# Editing an antibody Fv against a FlgD/Vpr Ig-like domain

The binder covers a patch of β-strands and adjoining loops on a FlgD/Vpr Ig-like domain-containing protein, a surface that mixes hydrophobic side chains with arginine and lysine. All structures here are computed, and every verdict on binding comes from a prediction rather than a measurement.

Target sequence: MHANAPNPFNAETIISFDLPDAGEARLAVFNLAGQQVAQLIDRPLDAGHHTYRWNARTDDGRPLATGVYLYRLEALGMIRSGKRLLLR

Starting Fv: VH: QVQLVQSGAEVKKPGSSVKVSCRASGGTFNINGISWVRQAPGQGLEWMGGIIPVFGSIHYAQKFQGRVTITADASTSTAYMELSSLRSEDTAVYYCARSRDLDEDDGFQDWYLFAYWGQGTLVTVSS VL: AIRMTQSPSSVSASVGDRVTITCRASQSISSYLAWYQQKPGKAPKLLIYSASSLQSGVPSRFSGSGSGTDFTLTISSLQPEDFATYYCQQNLSYEVTFGPGTKVDIK

A model of the two together, with the target as the first chain:
Amino acid sequence: MHANAPNPFNAETIISFDLPDAGEARLAVFNLAGQQVAQLIDRPLDAGHHTYRWNARTDDGRPLATGVYLYRLEALGMIRSGKRLLLR
Amino acid sequence: QVQLVQSGAEVKKPGSSVKVSCRASGGTFNINGISWVRQAPGQGLEWMGGIIPVFGSIHYAQKFQGRVTITADASTSTAYMELSSLRSEDTAVYYCARSRDLDEDDGFQDWYLFAYWGQGTLVTVSS
Amino acid sequence: AIRMTQSPSSVSASVGDRVTITCRASQSISSYLAWYQQKPGKAPKLLIYSASSLQSGVPSRFSGSGSGTDFTLTISSLQPEDFATYYCQQNLSYEVTFGPGTKVDIK
């Protein structure tokens, strides 16, 4: 059956964070082996609250497989991360 | 569930080094950060540094830069902290601490939120 | 490094009292603040993260508030097991810093 097969166009993840000051920000996605599979942000961001919607695709547009992925934000001397179970 | 078990207490002379181990069980070692936090008698908590094995990221508090070395061995799920050039002021309980589990919520989980702690290792530095 | 202060340094209280502890950061840390409880001879225990989120297994009498530089931990009705030292901690940057602690003693 197909009840648990994900719809690739409806797979999205919301990533939110706060920056107390403006600065360079880098947000990337990694697999559990520590390999980068997508770069979502690599630019200056203003201070404030930021929200990014990610479509669970690599940088070249290829859909990612079902699994656990790690997000890593590097900004203002901080390193933060989260994880998401992607269902396809 | 998650347990952190540290090596036993040590008595050291000034000028020597100490290496404390922290064995993690339960959960995935490679993707969770391990930090070292010390507490001198009657004093507060002091972060020394930490490692995130999956990324190979190692960071030290500026105060300990050059004296502390933090490593991890994923095959044994063990982190190590070595402090060199010991002085009497280094007498403290040394804790390892692991980040909060990264849950399925898309909110960020910081490597430096310490949900799991070892039992502590007393290191006494005296002549 | 971001300096953290706490007030008061100690408080004497009775079971059932409302206890409020404040924490101040030397610069804005947004909501990147945690609270820990530590009893003598024990490792710290995480209570609150992200300024106001309760860690799993922590009783609802604990609450956190604040953003920016000023933060508060509140115990709405003190219980016998709550006599401990409480630490705030910023985690905006990797160089983590703790406040000096607030000791809550039995009156």
């Amino acid at each position: 059956m197909h009840a648990n097969a994900p719809n690739p166009f409806n797979a999205e993840t919301i990533i939110s964070f706060d920056l107390p000051d403006a600065g360079e920000a880098r947000l990337a996605v990694f697999n559990l082996a520590g390999q980068q599979v997508a770069q979502l942000i690599d630019r200056p961001l203003d201070a404030g609250h930021h929200t990014y919607r990610w479509n669970a695709r690599t940088d070249d547009g290829r859909p990612l497989a079902t699994g656990v992925y790690l997000y890593r934000l590097e900004a203002l001397g901080m390193i933060r991360s989260g994880k998401r179970l992607l269902l396809r | 569930q998650v347990q952190l078990v540290q090596s036993g207490a040590e008595v050291k002379k000034p000028g020597s080094s100490v290496k404390v181990s922290c064995r993690a069980s339960g959960g995935t070692f490679n993707i969770n950060g391990i930090s070292w936090v010390r507490q001198a008698p009657g004093q507060g908590l002091e972060w020394m540094g930490g490692i995130i094995p999956v990324f190979g990221s190692i960071h030290y508090a500026q105060k300990f830069q050059g004296r502390v070395t933090i490593t991890a061995d994923a095959s044994t799920s063990t982190a190590y902290m070595e402090l060199s050039s010991l002085r009497s002021e280094d007498t403290a309980v040394y804790y390892c601490a692991r980040s909060r589990d990264l849950d399925e919520d898309d909110g960020f989980q910081d490597w430096y939120l310490f949900a799991y702690w070892g039992q502590g290792t007393l290191v006494t530095v005296s002549s | 490094a971001i300096r953290m202060t706490q007030s008061p340094s100690s408080v004497s209280a009775s079971v059932g009292d409302r206890v409020t502890i404040t924490c101040r950061a030397s610069q804005s840390i947004s909501s990147y603040l945690a609270w820990y409880q530590q009893k003598p001879g024990k490792a710290p225990k995480l209570l609150i993260y992200s300024a106001s989120s309760l860690q799993s297994g922590v009783p609802s009498r604990f609450s956190g508030s604040g953003s920016g530089t000023d933060f508060t931990l509140t115990i709405s009705s003190l219980q016998p097991e709550d006599f401990a030292t409480y630490y705030c901690q910023q985690n905006l940057s990797y160089e983590v810093t703790f406040g000096p602690g607030t000791k809550v003693d039995i009156k």

Numbering runs sequentially along each chain, not by an antibody scheme. Binder residues are labelled VH or VL, and the rest are the target's. Each design is built on and compared with the working design, the best so far.

## Design 1: VH F55L and D106S

VH F55L with D106S is predicted to weaken binding greatly. VH Phe55, in CDR-H2, lies against Phe30, Leu70 and Arg72, while VH Asp106, in CDR-H3, only grazes Arg84. The variant has no reliable pose, so the lost ring is only a suspect. Both edits are dropped.

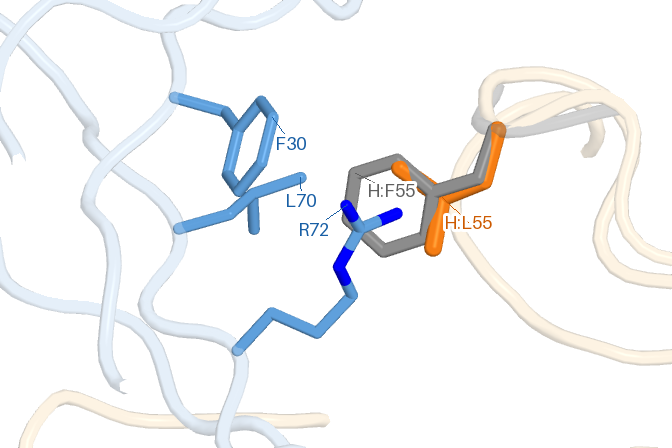
VH F55L, laid onto the earlier pose, near Phe30, Leu70 and Arg72, with the old side chain gray, the new one orange and target residues blue. Only one of the repeated predictions is pictured each time, with dashes for its possible hydrogen bonds; the description keeps to bonds found in a majority of the models.

## Design 2: VH D103Y and D110G, VL S30I

With these edits, the predicted hold on the target is about unchanged, and none is kept. Glycine gives up the salt bridge from VH Asp110 to Arg80, while VL Ile30, in CDR-L1, gains firmer contact with Pro20. VH Tyr103 brushes Lys83 as aspartate does. Gains and losses may cancel.

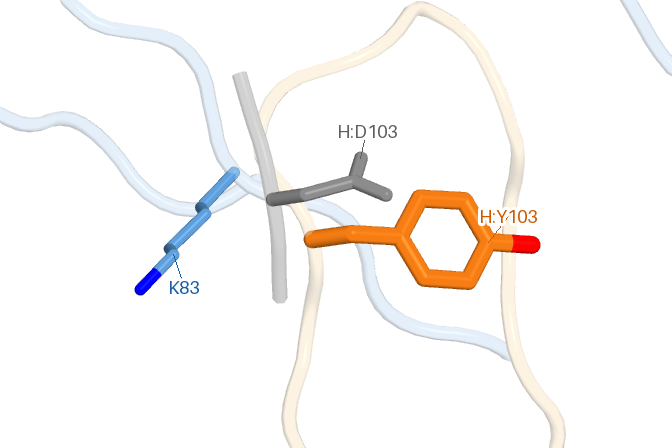
VH D103Y beside Lys83.

## Design 3: VH D110Y

The computed effect of VH D110Y is unfavorable for binding, and it is dropped. Tyrosine still rests against Arg80 but cannot pair with its charge, and VH Phe108 loses contact with Leu27. Since design 2 tolerates glycine, added bulk may matter alongside the lost charge.

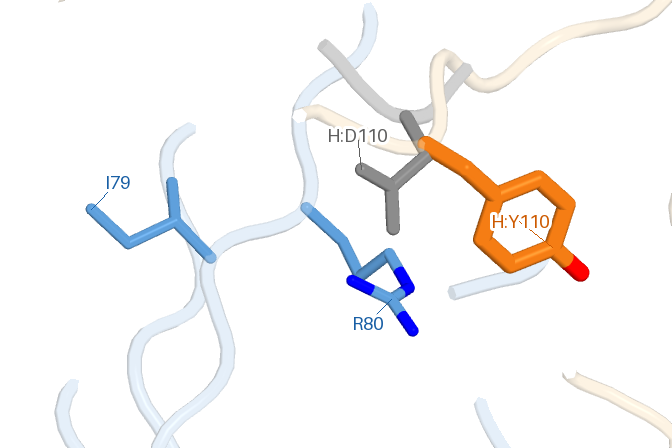
VH D110Y beside Ile79 and Arg80.

## Design 4: VH F55N, VL Y32A

Relative to the working design, this pair seems to strongly disfavor the modelled complex and is discarded. It removes the VH ring on Phe30, Leu70 and Arg72, and the VL tyrosine that touches Arg80 and hydrogen-bonds to the Asp18 backbone. Small, polar asparagine probably suits the hydrophobic patch poorly, but no dependable pose emerges and neither edit is isolated.

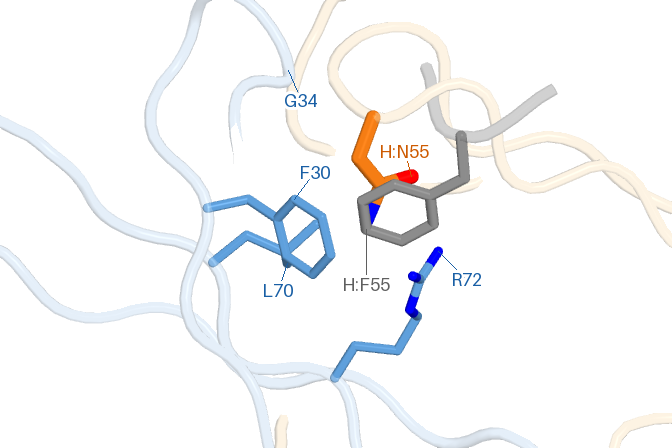
VH F55N with Phe30, Gly34, Leu70 and Arg72.

## Design 5: VH Q109S and W111I, VL L92Y

These edits are expected to leave binding about as is, and none is kept. VH Ser109 loses glutamine's backbone pairing with Ser81. In apparent compensation, VH Ile111 extends tryptophan's Ser81 contact to Ile79 and Arg80. VL Tyr92, in CDR-L3, keeps Pro20 and adds Met78 and a backbone hydrogen bond to Arg80.

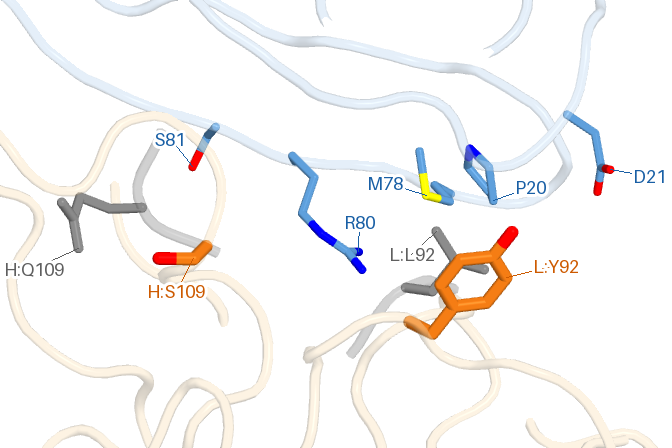
VL L92Y and VH Q109S with Pro20, Asp21, Met78, Arg80 and Ser81.

## Design 6: VH V54G and E104S, VL S30N

This trio is predicted to weaken binding sharply and is set aside. VH Val54 and VL Ser30 touch the target only lightly, and VH Glu104 bonds to Arg84 through its backbone. Glycine might loosen CDR-H2, but with no trustworthy pose the contacts cannot explain the loss.

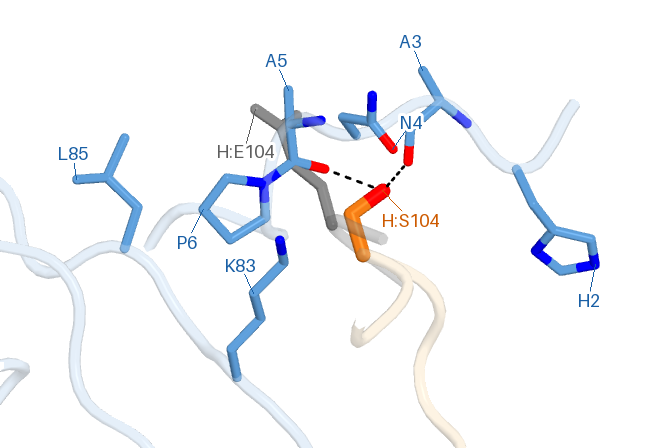
VH E104S near His2 to Pro6, Lys83 and Leu85.

## Design 7: VH W111H

With VH W111H, the predicted hold tightens greatly, and this becomes the working design. Tryptophan simply leans on Ser81, whereas histidine also hydrogen-bonds to it and reaches Ile79. A smaller ring with polar nitrogens seems to suit this strand. VL Tyr94 gains contact with Gly77 and Met78, although VL Tyr32 loses its Asp18 bond and VL Leu92 leaves Pro20.

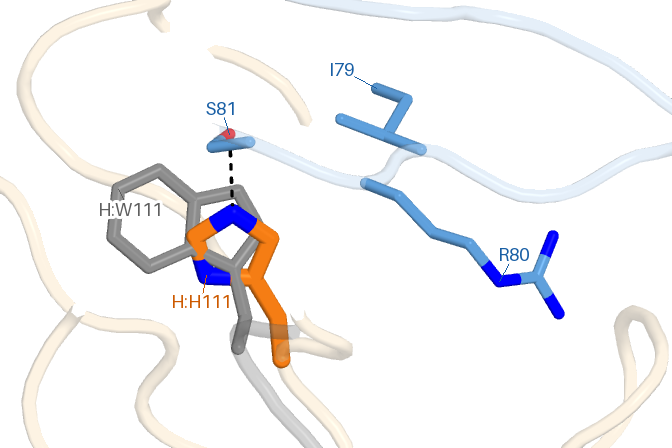
VH W111H beside Ile79, Arg80 and Ser81.

## Design 8: VH I31E and E104I

The computed effect of this pair is favorable for binding, and both edits join the working design. VH Glu31, in CDR-H1, keeps isoleucine's contact with Leu70 and adds a salt bridge to Lys83. VH Glu104 only skims His2 and Lys83, whereas isoleucine settles against Pro6, Lys83 and Arg84, whose long aliphatic stems can suit a nonpolar partner. Either edit could supply the gain.

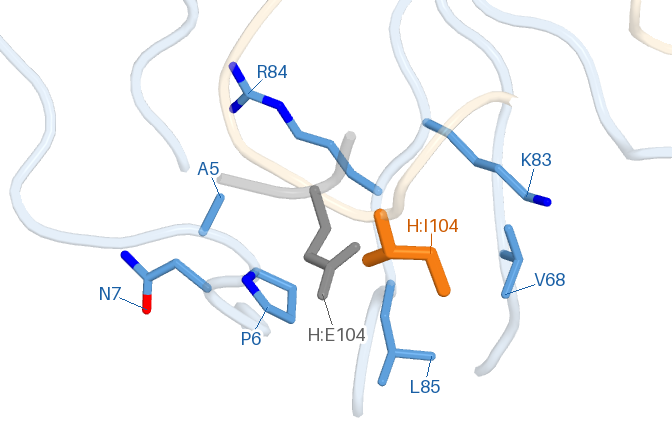
VH E104I among Ala5, Pro6, Asn7, Val68, Lys83, Arg84 and Leu85.

## Design 9: VH G33A, VL N91Y and Y94H

Against the working design, these edits seem to favor the modelled complex, and all are carried forward. VL His94 pairs its backbone with Leu76, where tyrosine pairs with Gly77. VL Ser93 now meets Leu76, and VL Leu92 regains Pro20. VL Tyr91 retains asparagine's backbone bond to Arg80, and VH position 33 has no lasting contact before or after. CDR-L3 may be better seated, but no single edit can be credited.

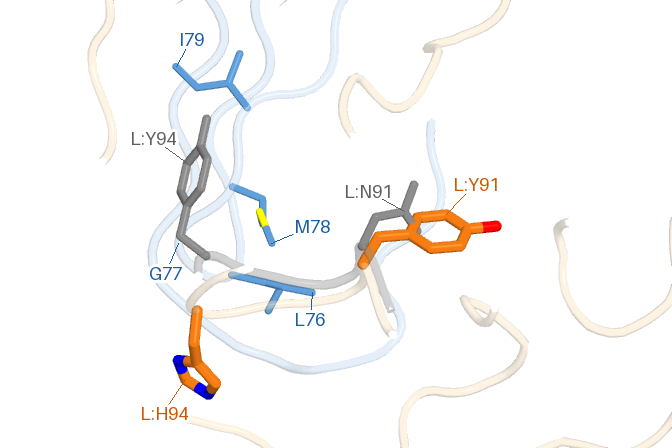
VL Y94H and N91Y with Leu76, Gly77, Met78 and Ile79.

## Design 10: VH I104V

VH I104V is expected to leave binding essentially as is, and isoleucine stays. Valine lies against Lys83 and Arg84 just as isoleucine does, suggesting that the extra carbon adds little.

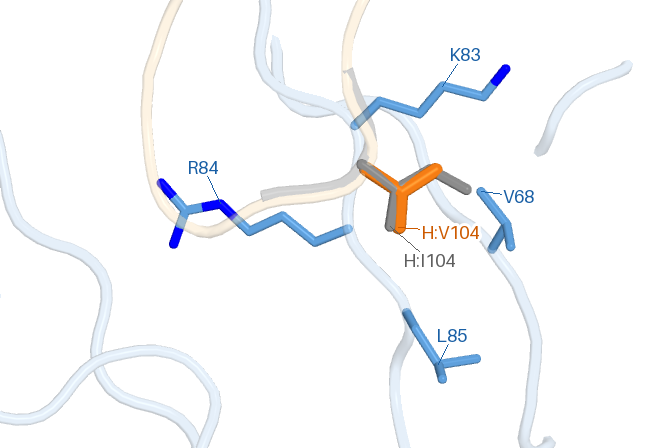
VH I104V near Val68, Lys83, Arg84 and Leu85.

## Design 11: VH F55V and D110W, VL E95V

This combination is predicted to weaken binding substantially and is dropped. VH Val55 keeps Phe30 but falls short of Leu70 and Arg72. VH Trp110 trades the salt bridge for packing against Met78 and Arg80, and VL Val95 loses glutamate's faint touch on Met78. Both VH edits are plausible causes.

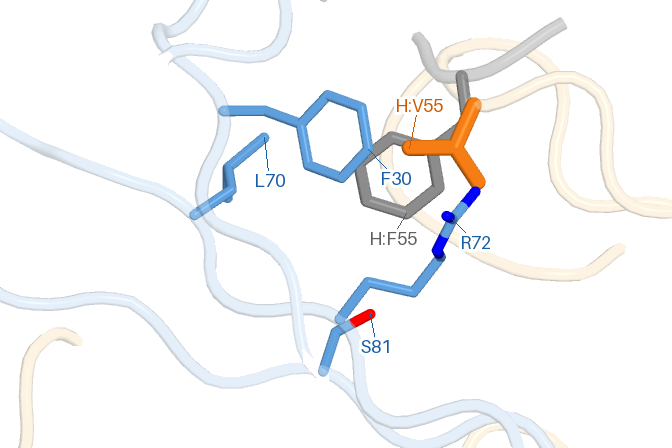
VH F55V with Phe30, Leu70, Arg72 and Ser81.

## Design 12: VH D110K

With VH D110K, the predicted hold loosens greatly, so aspartate stays. Its salt bridge to Arg80 gives way to a lysine with no stable target contact, probably because like charges repel. VL Ser30 and VL Tyr32 also leave Pro20.

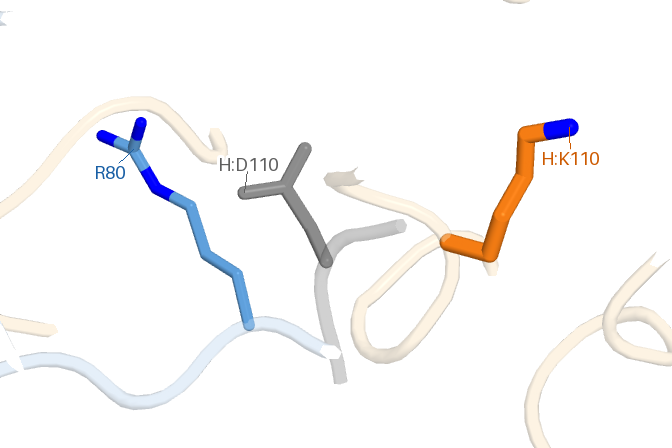
VH D110K and Arg80.

## Design 13: VH D103Y, VL Y91V and L92A

The computed effect here is unfavorable for binding, and the edits are dropped. Both VL positions keep their backbone bonds to Arg80, but alanine gives up leucine's contacts with Pro20 and Leu76. VH Tyr103 again only grazes Lys83. Lost hydrophobic packing is a likely cause, though it is not isolated.

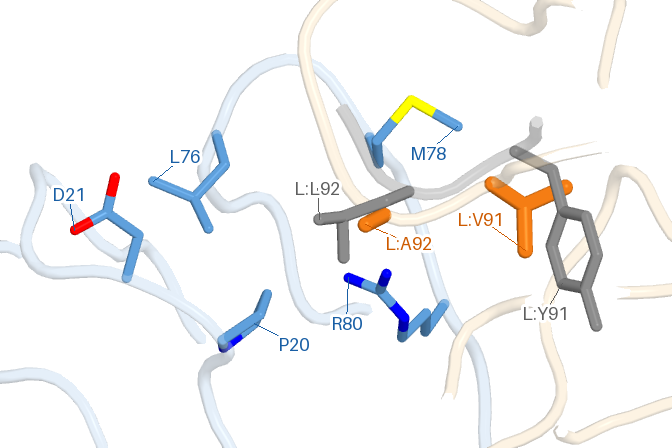
VL L92A and Y91V with Pro20, Asp21, Leu76, Met78 and Arg80.

## Design 14: VH F108Y

Relative to the working design, VH F108Y seems to strongly disfavor the modelled complex, and phenylalanine stays. Its ring sits in a pocket lined by Ile15, Phe17, Leu27, Tyr71, Leu73 and Arg80 to Gly82. Tyrosine keeps most of these but loses Ile15 and Gly82. The largely nonpolar pocket probably offers its hydroxyl neither room nor a partner.

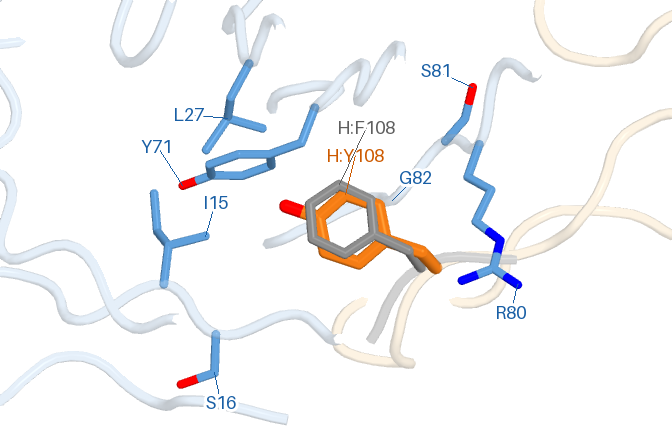
VH F108Y among Ile15, Ser16, Leu27, Tyr71, Arg80, Ser81 and Gly82.

## Design 15: VH V54P, L102F and D110G

These edits are expected to weaken binding severely, and none is kept. They replace VH Val54 against Leu70, VH Leu102 against Ser81 and Lys83, and the aspartate paired with Arg80. Proline may distort CDR-H2 and phenylalanine may crowd the strand, but no credible pose is available to tell.

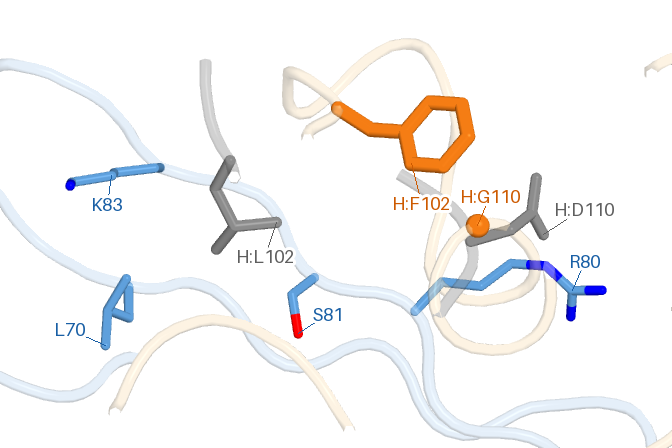
VH L102F and D110G, laid onto the earlier pose, with Leu70, Arg80, Ser81 and Lys83.

## Design 16: VH F55A and Y112G

This pair is predicted to weaken binding greatly and is discarded. VH Ala55 retains only Phe30, losing Leu70 and Arg72, and VH Gly112 loses tyrosine's contact with Met78. Removing the two rings probably leaves too little hydrophobic surface covered.

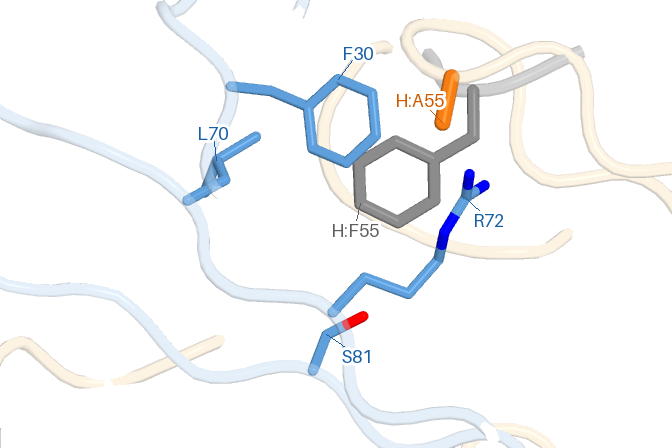
VH F55A with Phe30, Leu70, Arg72 and Ser81.

## The final design

Design 9 is the best overall, with a confidently modelled interface and far stronger predicted binding than the start. It carries VH I31E, G33A, E104I and W111H, and VL N91Y and Y94H.

Final Fv: VH: QVQLVQSGAEVKKPGSSVKVSCRASGGTFNENAISWVRQAPGQGLEWMGGIIPVFGSIHYAQKFQGRVTITADASTSTAYMELSSLRSEDTAVYYCARSRDLDIDDGFQDHYLFAYWGQGTLVTVSS VL: AIRMTQSPSSVSASVGDRVTITCRASQSISSYLAWYQQKPGKAPKLLIYSASSLQSGVPSRFSGSGSGTDFTLTISSLQPEDFATYYCQQYLSHEVTFGPGTKVDIK

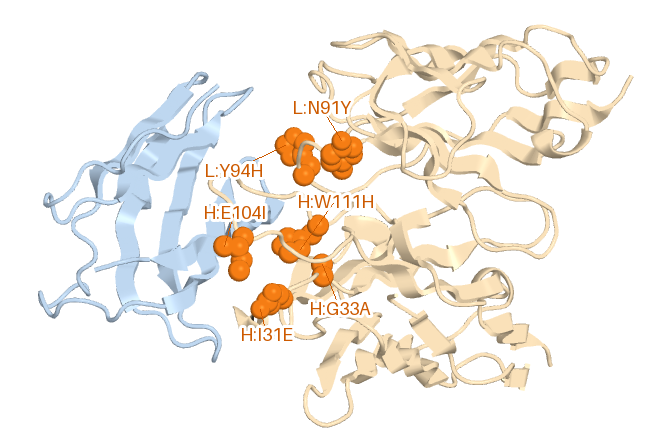
The final complex, with the target pale blue, the binder pale orange and side chains that differ from the start as orange spheres.

## What this target wants

The predictions favor phenylalanine at VH 108, in the hydrophobic pocket, and at VH 55, across Phe30, Leu70 and Arg72. Every design that shrinks VH Phe55 fares far worse, although always alongside other edits.

Along the strand from Ile79 to Arg84, they favor histidine at VH 111, the clearest single gain, and aspartate at VH 110 facing Arg80. The best design also places glutamate at VH 31 opposite Lys83, and a branched nonpolar residue at VH 104, where isoleucine and valine serve about equally. Backbone hydrogen bonds from CDR-H3 and CDR-L3 line this edge, and VL Leu92 covers Pro20 and Leu76.

The predictions argue against a hydroxyl on the VH 108 ring and against positive charge or aromatic bulk at VH 110. Less certainly, they also disfavor trimming VH 55, VH 112 or VL 92, and glycine or proline at VH 54.